Editing a minibinder against Immunity protein 51

Immunity protein 51 comes from Bacteroidota, and the sequence used here may be one domain of it. Its site is a stretch of beta sheet and neighboring loops, where aromatic rings lie among charged side chains.

Target sequence: MYKYYFRPGYQSGNLLIEVFDGAENETFVSDFVHALGEINPKMTDVLDLWMNDEVLLTYDSEIGPFTISKDIWGFAFITAENNQEGLGKINSVLEKSEFFEKVEVDFENYK

Starting binder, 73 residues: HLNFPPFRIKIRRRGNEVQVRIYVDTRPAATFAWPKGASLEEKRRAVEEAARQILRRFGLPLPEEAKEAVLRN

Co-folded model of the target and the binder:
């Protein structure tokens, strides 16, 4: 069970998905992509930031592009700066997945 | 994890250490550790140093309640 927020970036006009529990598991990326099977995500780029123990994964999909940023500490961030509608669809798909749990947040805390 | 928006704090225990990473929003902001059994004084020095670095880089003070929550580990 992966736990996530659908929340604004701090002082930002954009929403993002923050997976705050479970993202350190080696299966996280495959499980996330599997949960999004209905939009046919395809990885288009990988940037390995090995000095920071981070990886940036860029995807295209039927609802447009998105990026996964993850590290070994157990946070992952899914962003789509120019595809906010697509990000909302991703949240909707995750809400139906038995492997993901959305946890509500107060958007005022990110202003 | 500890959640004090915009601060995200992960604490993990590995071997003989308690390891801490603080994020501002989505960006790593400080990473530090202390040995298990470290004194409160040793822990406080590490937390205050991290808070100073975060203030310099991001212009954001780490809240006292966030510091206290980290120190309980």
């Amino acid at each position: 069970m992966y736990k996530y927020y659908f929340r604004p970036g701090y002082q930002s006009g954009n929403l993002l998905i923050e997976v705050f529990d479970g993202a350190e598991n080696e299966t996280f990326v495959s499980d996330f992509v599997h949960a999004l099977g209905e939009i046919n995500p395809k990885m288009t780029d990988v940037l390995d930031l090995w000095m920071n123990d981070e990886v940036l994964l860029t995807y295209d999909s039927e609802i447009g592009p998105f990026t996964i940023s993850k590290d070994i500490w157990g946070f992952a961030f899914i962003t789509a700066e120019n595809n906010q509608e697509g990000l909302g669809k991703i949240n909707s798909v995750l809400e139906k997945s038995e492997f993901f749990e959305k946890v509500e947040v107060d958007f005022e805390n990110y202003k | 994890h500890l959640n004090f928006p915009p601060f995200r704090i992960k604490i993990r225990r590995r071997g003989n250490e308690v390891q801490v990473r603080i994020y501002v929003d989505t960006r790593p902001a400080a990473t530090f550790a202390w040995p298990k059994g470290a004194s409160l004084e040793e822990k406080r020095r590490a937390v205050e140093e991290a808070a100073r670095q975060i203030l310099r880089r991001f212009g954001l003070p780490l809240p006292e309640e966030a510091k206290e929550a980290v120190l309980r580990n």

The starting binder laid its strands over the target's Trp73 and Phe75, while a loop reached Arg7 and Tyr10. Each round made one edit to the parent sequence, meaning the best design so far. All structures and binding outcomes here were predicted by a model, and none was measured.

The opening round put methionine in place of the binder's Arg12, with no real change in predicted stability. Arginine had rested on the target's Trp73 and hydrogen bonded to the backbone of Ile72. Methionine kept only the ring contact, which apparently sufficed.

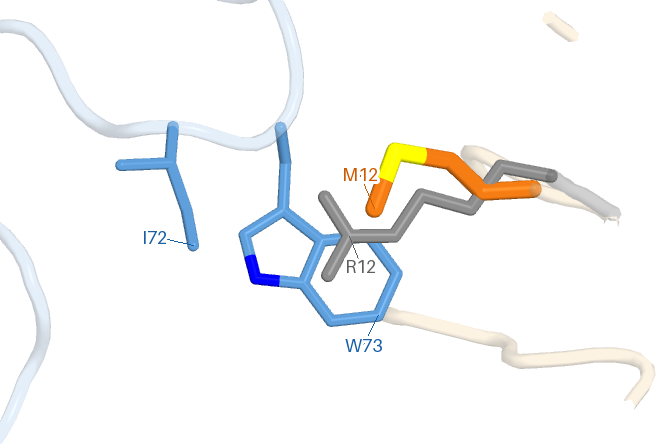
Methionine in place of Arg12 near the target's Ile72 and Trp73, with the old side chain gray, the new one orange and target residues blue. Throughout, dashed lines are the polar contacts of just the one model drawn; the text goes by what most predictions agree on, which may be fewer bonds.

Glutamine in place of the binder's His1 also left the modelled complex about as stable as before. Histidine had touched the target's Phe20 and Phe75, whereas glutamine reached only Phe20. The parent stayed the same.

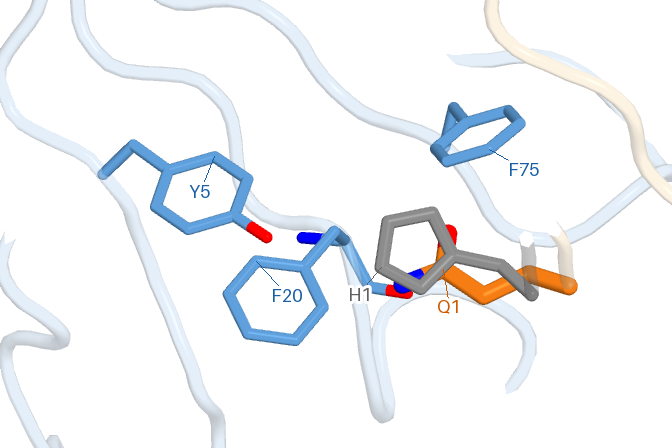
Glutamine in place of His1, with the target's Tyr5, Phe20 and Phe75.

Asparagine in place of the binder's Pro28 made little predicted difference. A glancing contact with the target's Glu54 became one with Asn52. The binder's Lys10 lost its hydrogen bond to the backbone of the target's Phe20, as it had in the opening round, so that bond alone seemed dispensable.

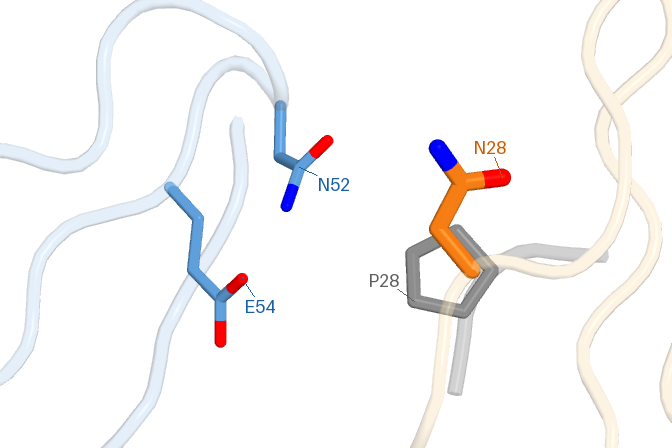
Asparagine in place of Pro28, near the target's Asn52 and Glu54.

Phenylalanine in place of the binder's Pro5 was predicted to stabilize the complex. Proline had sat against the target's Asn109 and Tyr110, while the larger ring spanned Tyr10 and Tyr110, plausibly covering more aromatic surface. The binder's Tyr23 also gained contact with the target's Phe77. This design became the parent sequence.

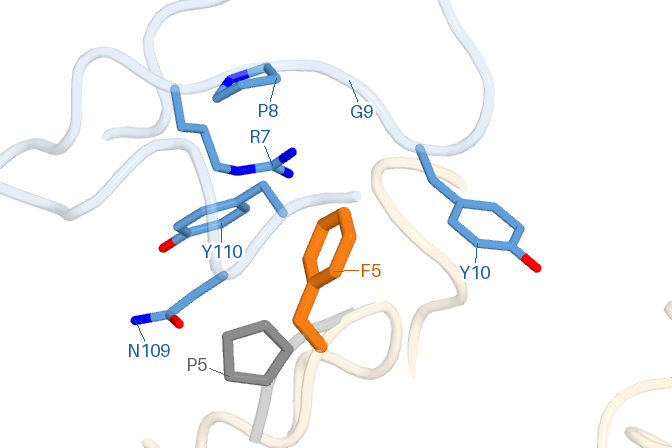
Phenylalanine in place of Pro5, with target residues including Tyr10, Asn109 and Tyr110.

Next door, leucine in place of the binder's Pro6 was predicted to destabilize the complex. Leucine kept proline's contact with the target's Tyr10 and added Tyr110, but the binder's Phe5 slipped from Tyr110 to Asn109. Proline restricts the backbone, and may have been holding its neighbor in position.

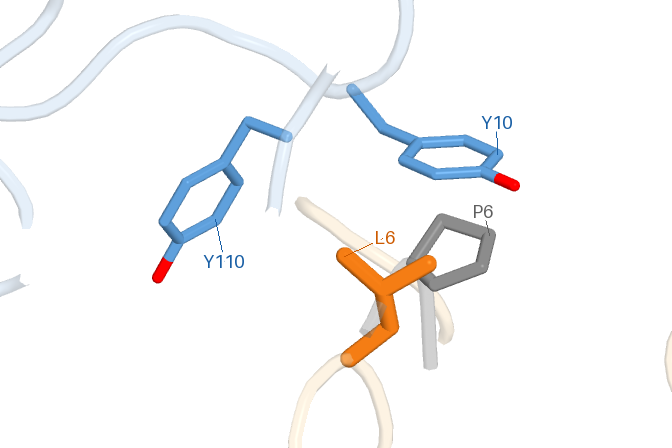
Leucine in place of Pro6, beside the target's Tyr10 and Tyr110.

With aspartate in place of the binder's Tyr23, predicted stability fell. Tyrosine had hydrogen bonded to the target's Asp71 and leaned on Phe75 and Phe77. Aspartate gave up all of this and set a negative charge beside Asp71, probably adding repulsion to the lost packing.

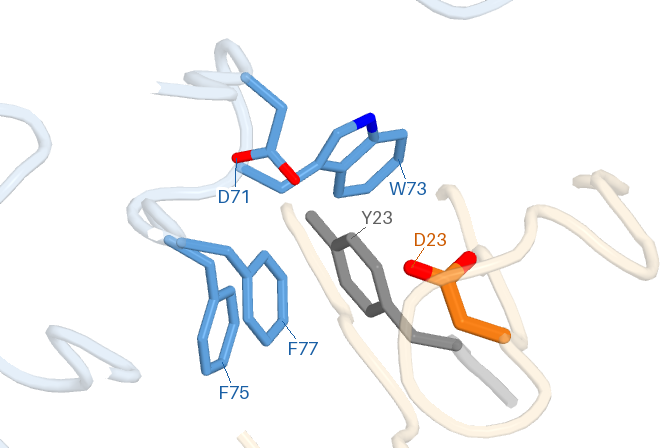
Aspartate in place of Tyr23, with the target's Asp71, Phe75 and Phe77.

Serine in place of the binder's Asp25 was predicted to destabilize the complex severely. Aspartate had formed a salt bridge with the target's Arg7, hydrogen bonded to the backbone of Tyr10, and nestled against Gly9 and Tyr10. With serine, the binder could not be placed reliably, so its contacts were unknown. A short, neutral side chain presumably could not replace that charged anchor.

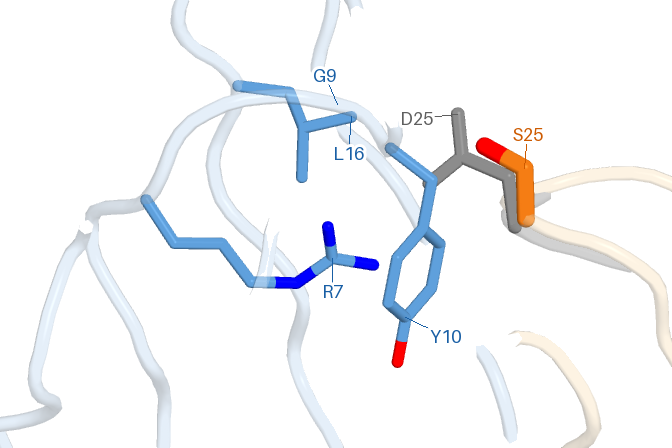
Serine in place of Asp25, with the target's Arg7, Gly9 and Tyr10.

Leucine in place of the binder's Thr26 destabilized the modelled complex. Both residues touched the target's Phe77, but with leucine present the binder's Tyr23 no longer did. The bulkier side chain may have crowded its neighbor off the ring.

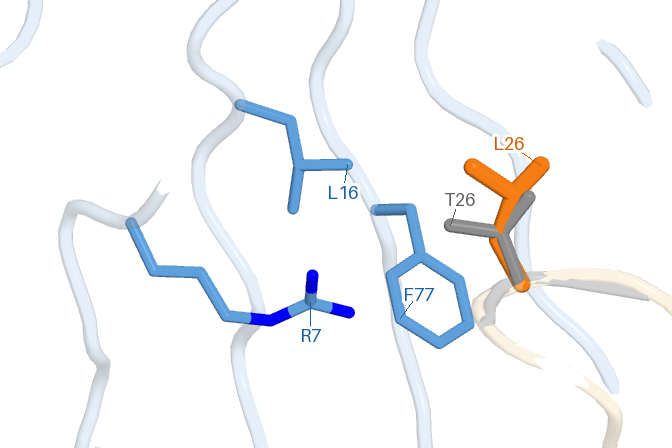
Leucine in place of Thr26, near the target's Arg7, Leu16 and Phe77.

Asparagine in place of the same Thr26 was predicted to be roughly neutral. It kept the target's Phe77 and reached Leu16, and the backbone of the binder's Asp25 gained a hydrogen bond to the target's Arg7. The position seemed to tolerate a compact polar residue, but added contacts brought no clear gain, and threonine stayed.

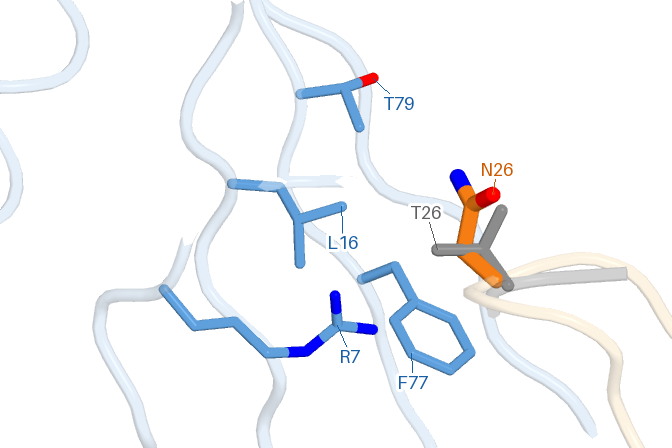
Asparagine in place of Thr26, with the target's Arg7, Leu16 and Phe77.

Methionine in place of the binder's Tyr23 was predicted to stabilize the complex greatly. It gave up the hydrogen bond to the target's Asp71 but still lay on Phe75 and Phe77, and the binder's Arg21 now reached Phe75 too. Together with the aspartate result, this suggested that nonpolar packing mattered most here, and that a flexible chain fitted better than a rigid ring. The edit joined Phe5 in the parent sequence.

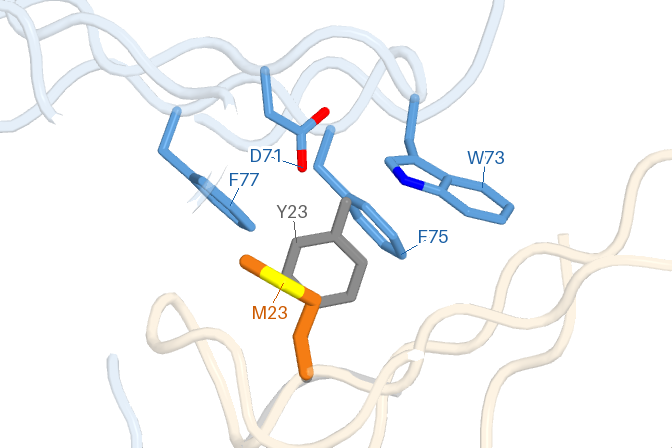
Methionine in place of Tyr23, with the target's Asp71, Phe75 and Phe77.

Predicted stability hardly moved with glutamate in place of the binder's Arg45. Neither side chain at this helix position made lasting contact with the target, which probably explained why reversing the charge mattered so little. Arginine was retained.

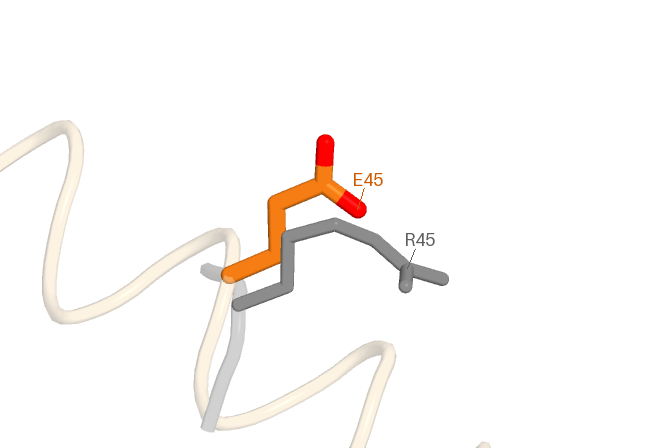
Glutamate in place of Arg45, with no target residue close enough to be drawn.

Threonine in place of the binder's Lys10 was predicted to destabilize the complex sharply. Lysine had stretched across the target's Trp73, Gly74 and Phe75 and hydrogen bonded to the backbone of Phe20. Threonine touched only Trp73. Since the hydrogen bond had been lost harmlessly before, the missing length and packing were likely a large part of the cost.

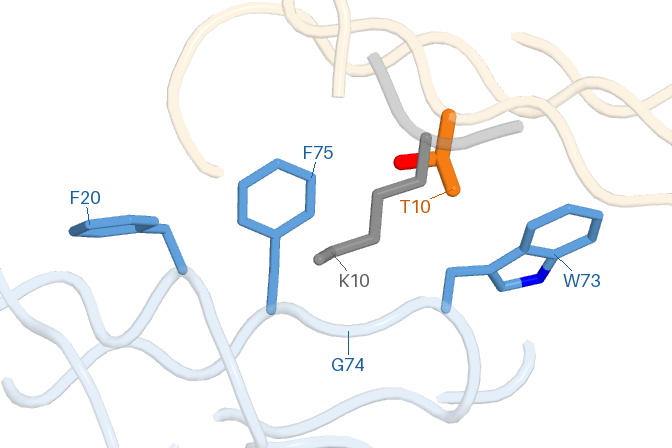
Threonine in place of Lys10, with the target's Phe20, Trp73, Gly74 and Phe75.

Valine in place of the binder's Arg12 lowered the computed stability. It still met the target's Trp73 but could not hydrogen bond to the backbone of Ile72. Methionine had lacked that bond too without penalty, albeit in an earlier parent, so valine's short, branched shape was the likelier problem.

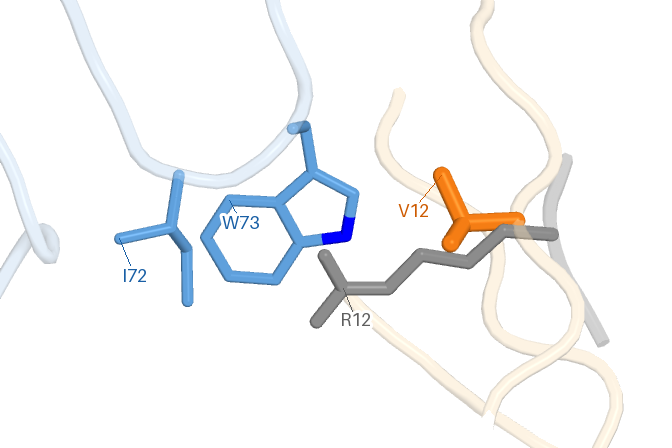
Valine in place of Arg12, beside the target's Ile72 and Trp73.

A large predicted destabilization followed from glutamine in place of the binder's Arg21. Arginine had formed a salt bridge with the target's Asp71, hydrogen bonded to the backbone of Asn52, and lain against Trp73 and Phe75. Glutamine kept only Trp73. Charge and reach disappeared together, and either or both could have been responsible.

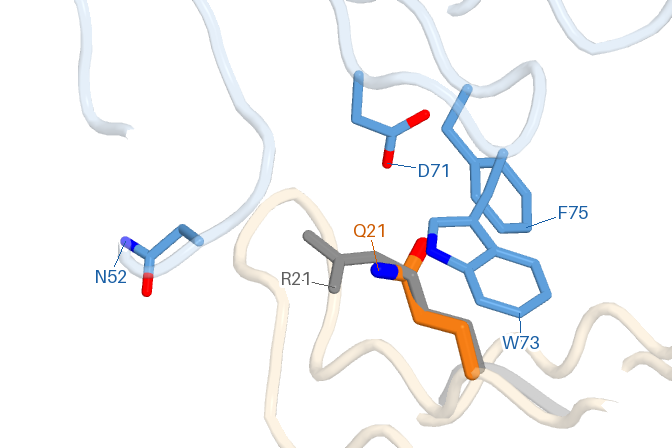
Glutamine in place of Arg21, with the target's Asn52, Asp71, Trp73 and Phe75.

Methionine in place of the binder's Pro6 was predicted to destabilize the complex. It touched the target's Tyr10 as proline had, but the binder's Phe5 lost the target's Tyr110, and the binder's Leu60 lost Tyr10. Leucine here had also dislodged Phe5, supporting the idea that proline shaped this loop.

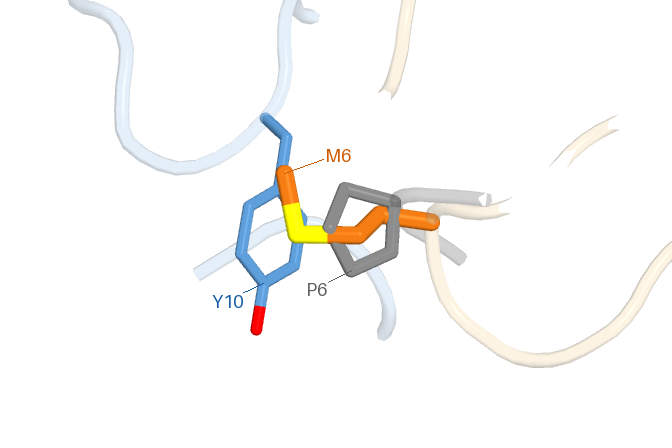
Methionine in place of Pro6, beside the target's Tyr10.

Glutamate in place of the binder's Arg12 left the modelled complex much less stable. Contact with the target's Trp73 survived, but the bond to Ile72 went, and the binder's Lys10 and Asp25 also lost contacts. A carboxylate is a poor partner for an aromatic face or a backbone carbonyl, which may explain why it fared worse than either neutral replacement.

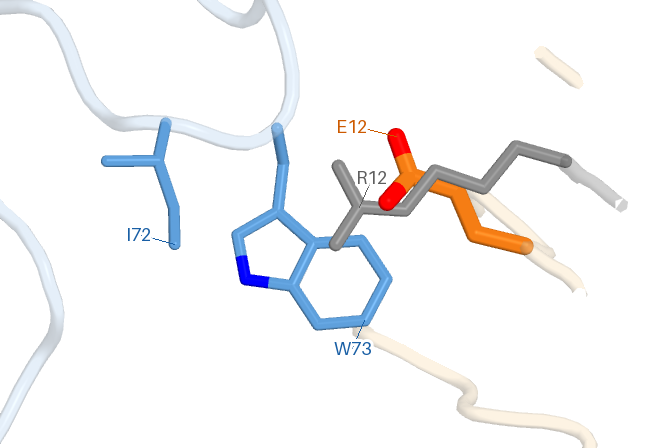
Glutamate in place of Arg12, beside the target's Ile72 and Trp73.

The model predicted that methionine in place of the binder's Leu60 would destabilize the complex. Both residues rested on the target's Tyr10, and the binder's Lys10 merely moved its hydrogen bond from the backbone of the target's Phe20 to that of Trp73. These contacts offered no clear explanation.

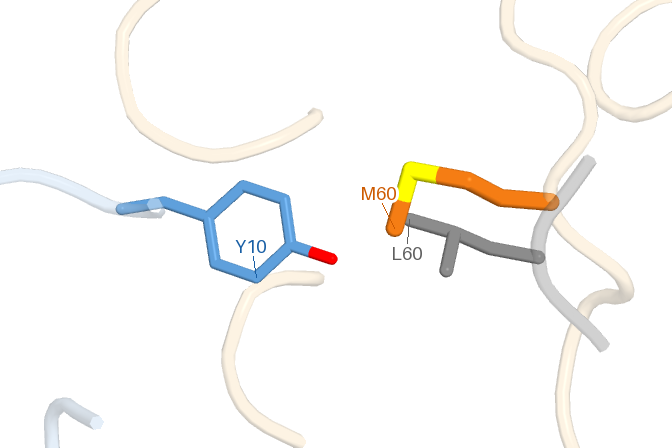
Methionine in place of Leu60, beside the target's Tyr10.

Glutamine in place of the binder's His1, now in a parent carrying Phe5 and Met23, was predicted to stabilize the complex. Histidine had by then lost the target's Phe75 and touched only Phe20. Glutamine kept that contact and added a hydrogen bond to the target's Glu18, which it had not made earlier. The value of this once neutral edit evidently depended on its surroundings, and it entered the parent sequence.

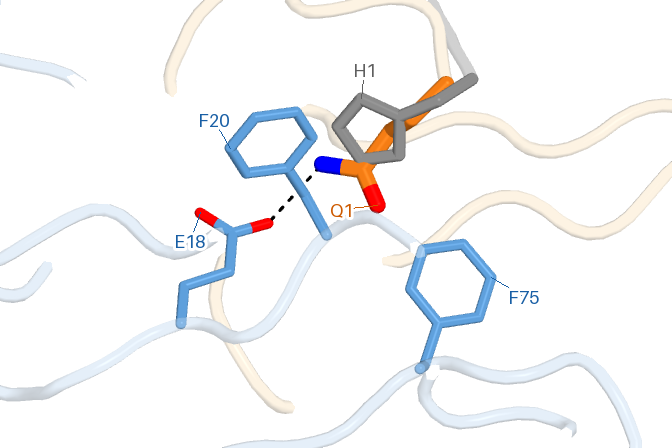
Glutamine in place of His1, with the target's Glu18, Phe20 and Phe75.

Lysine in place of the binder's Gln1 was predicted to destabilize the complex strongly. Although its charge might have suited the target's Glu18, it lost that hydrogen bond and only grazed Phe20 and Asp21. The binder's Asn3 also lost its hydrogen bond to the target's Tyr5, suggesting that the start of the chain had loosened.

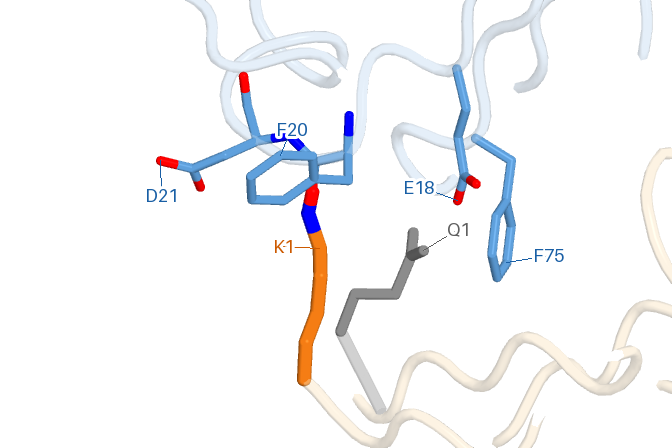
Lysine in place of Gln1, with the target's Glu18, Phe20, Asp21 and Phe75.

The best design overall carried glutamine in place of His1, phenylalanine in place of Pro5 and methionine in place of Tyr23. Its complex was predicted to be far more stable than the starting one, with a confidently modelled interface.

Final binder: QLNFFPFRIKIRRRGNEVQVRIMVDTRPAATFAWPKGASLEEKRRAVEEAARQILRRFGLPLPEEAKEAVLRN

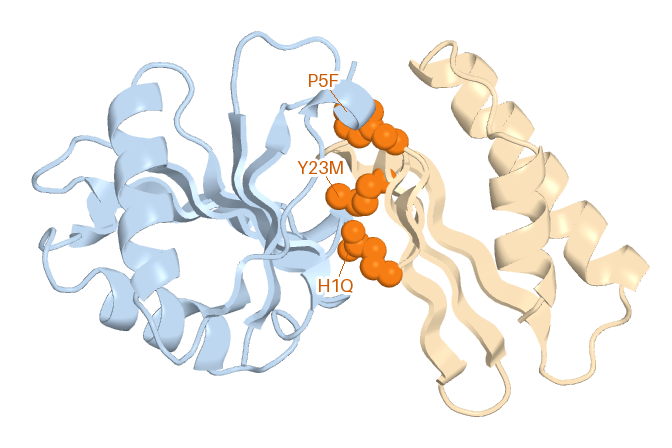
The final complex, with the target pale blue, the binder pale orange and the side chains that differ from the start as orange spheres.

For this target, the predictions favored aromatic surfaces covered by well-fitted side chains and held by charged anchors. The anchors were the binder's Asp25, paired with the target's Arg7, and its Arg21, paired with the target's Asp71. Around the target's Trp73, they favored long side chains: lysine at binder position 10 and arginine, or perhaps methionine, at 12. The target's Phe75 and Phe77 suited flexible, nonpolar methionine at binder position 23, with a compact polar residue at 26. Its Tyr10 and Tyr110 suited phenylalanine at binder position 5, supported by proline at 6 and leucine at 60. Once those were in place, glutamine was preferred at binder position 1, beside the target's Glu18.

The predictions disfavored shortening or neutralizing the anchors, short side chains at binder positions 10 and 12, and acids at 12 or 23. They also went against replacing Pro6, leucine at 26, methionine at 60 and lysine at 1. An added contact was not enough by itself, especially when a neighboring residue lost its hold on the target.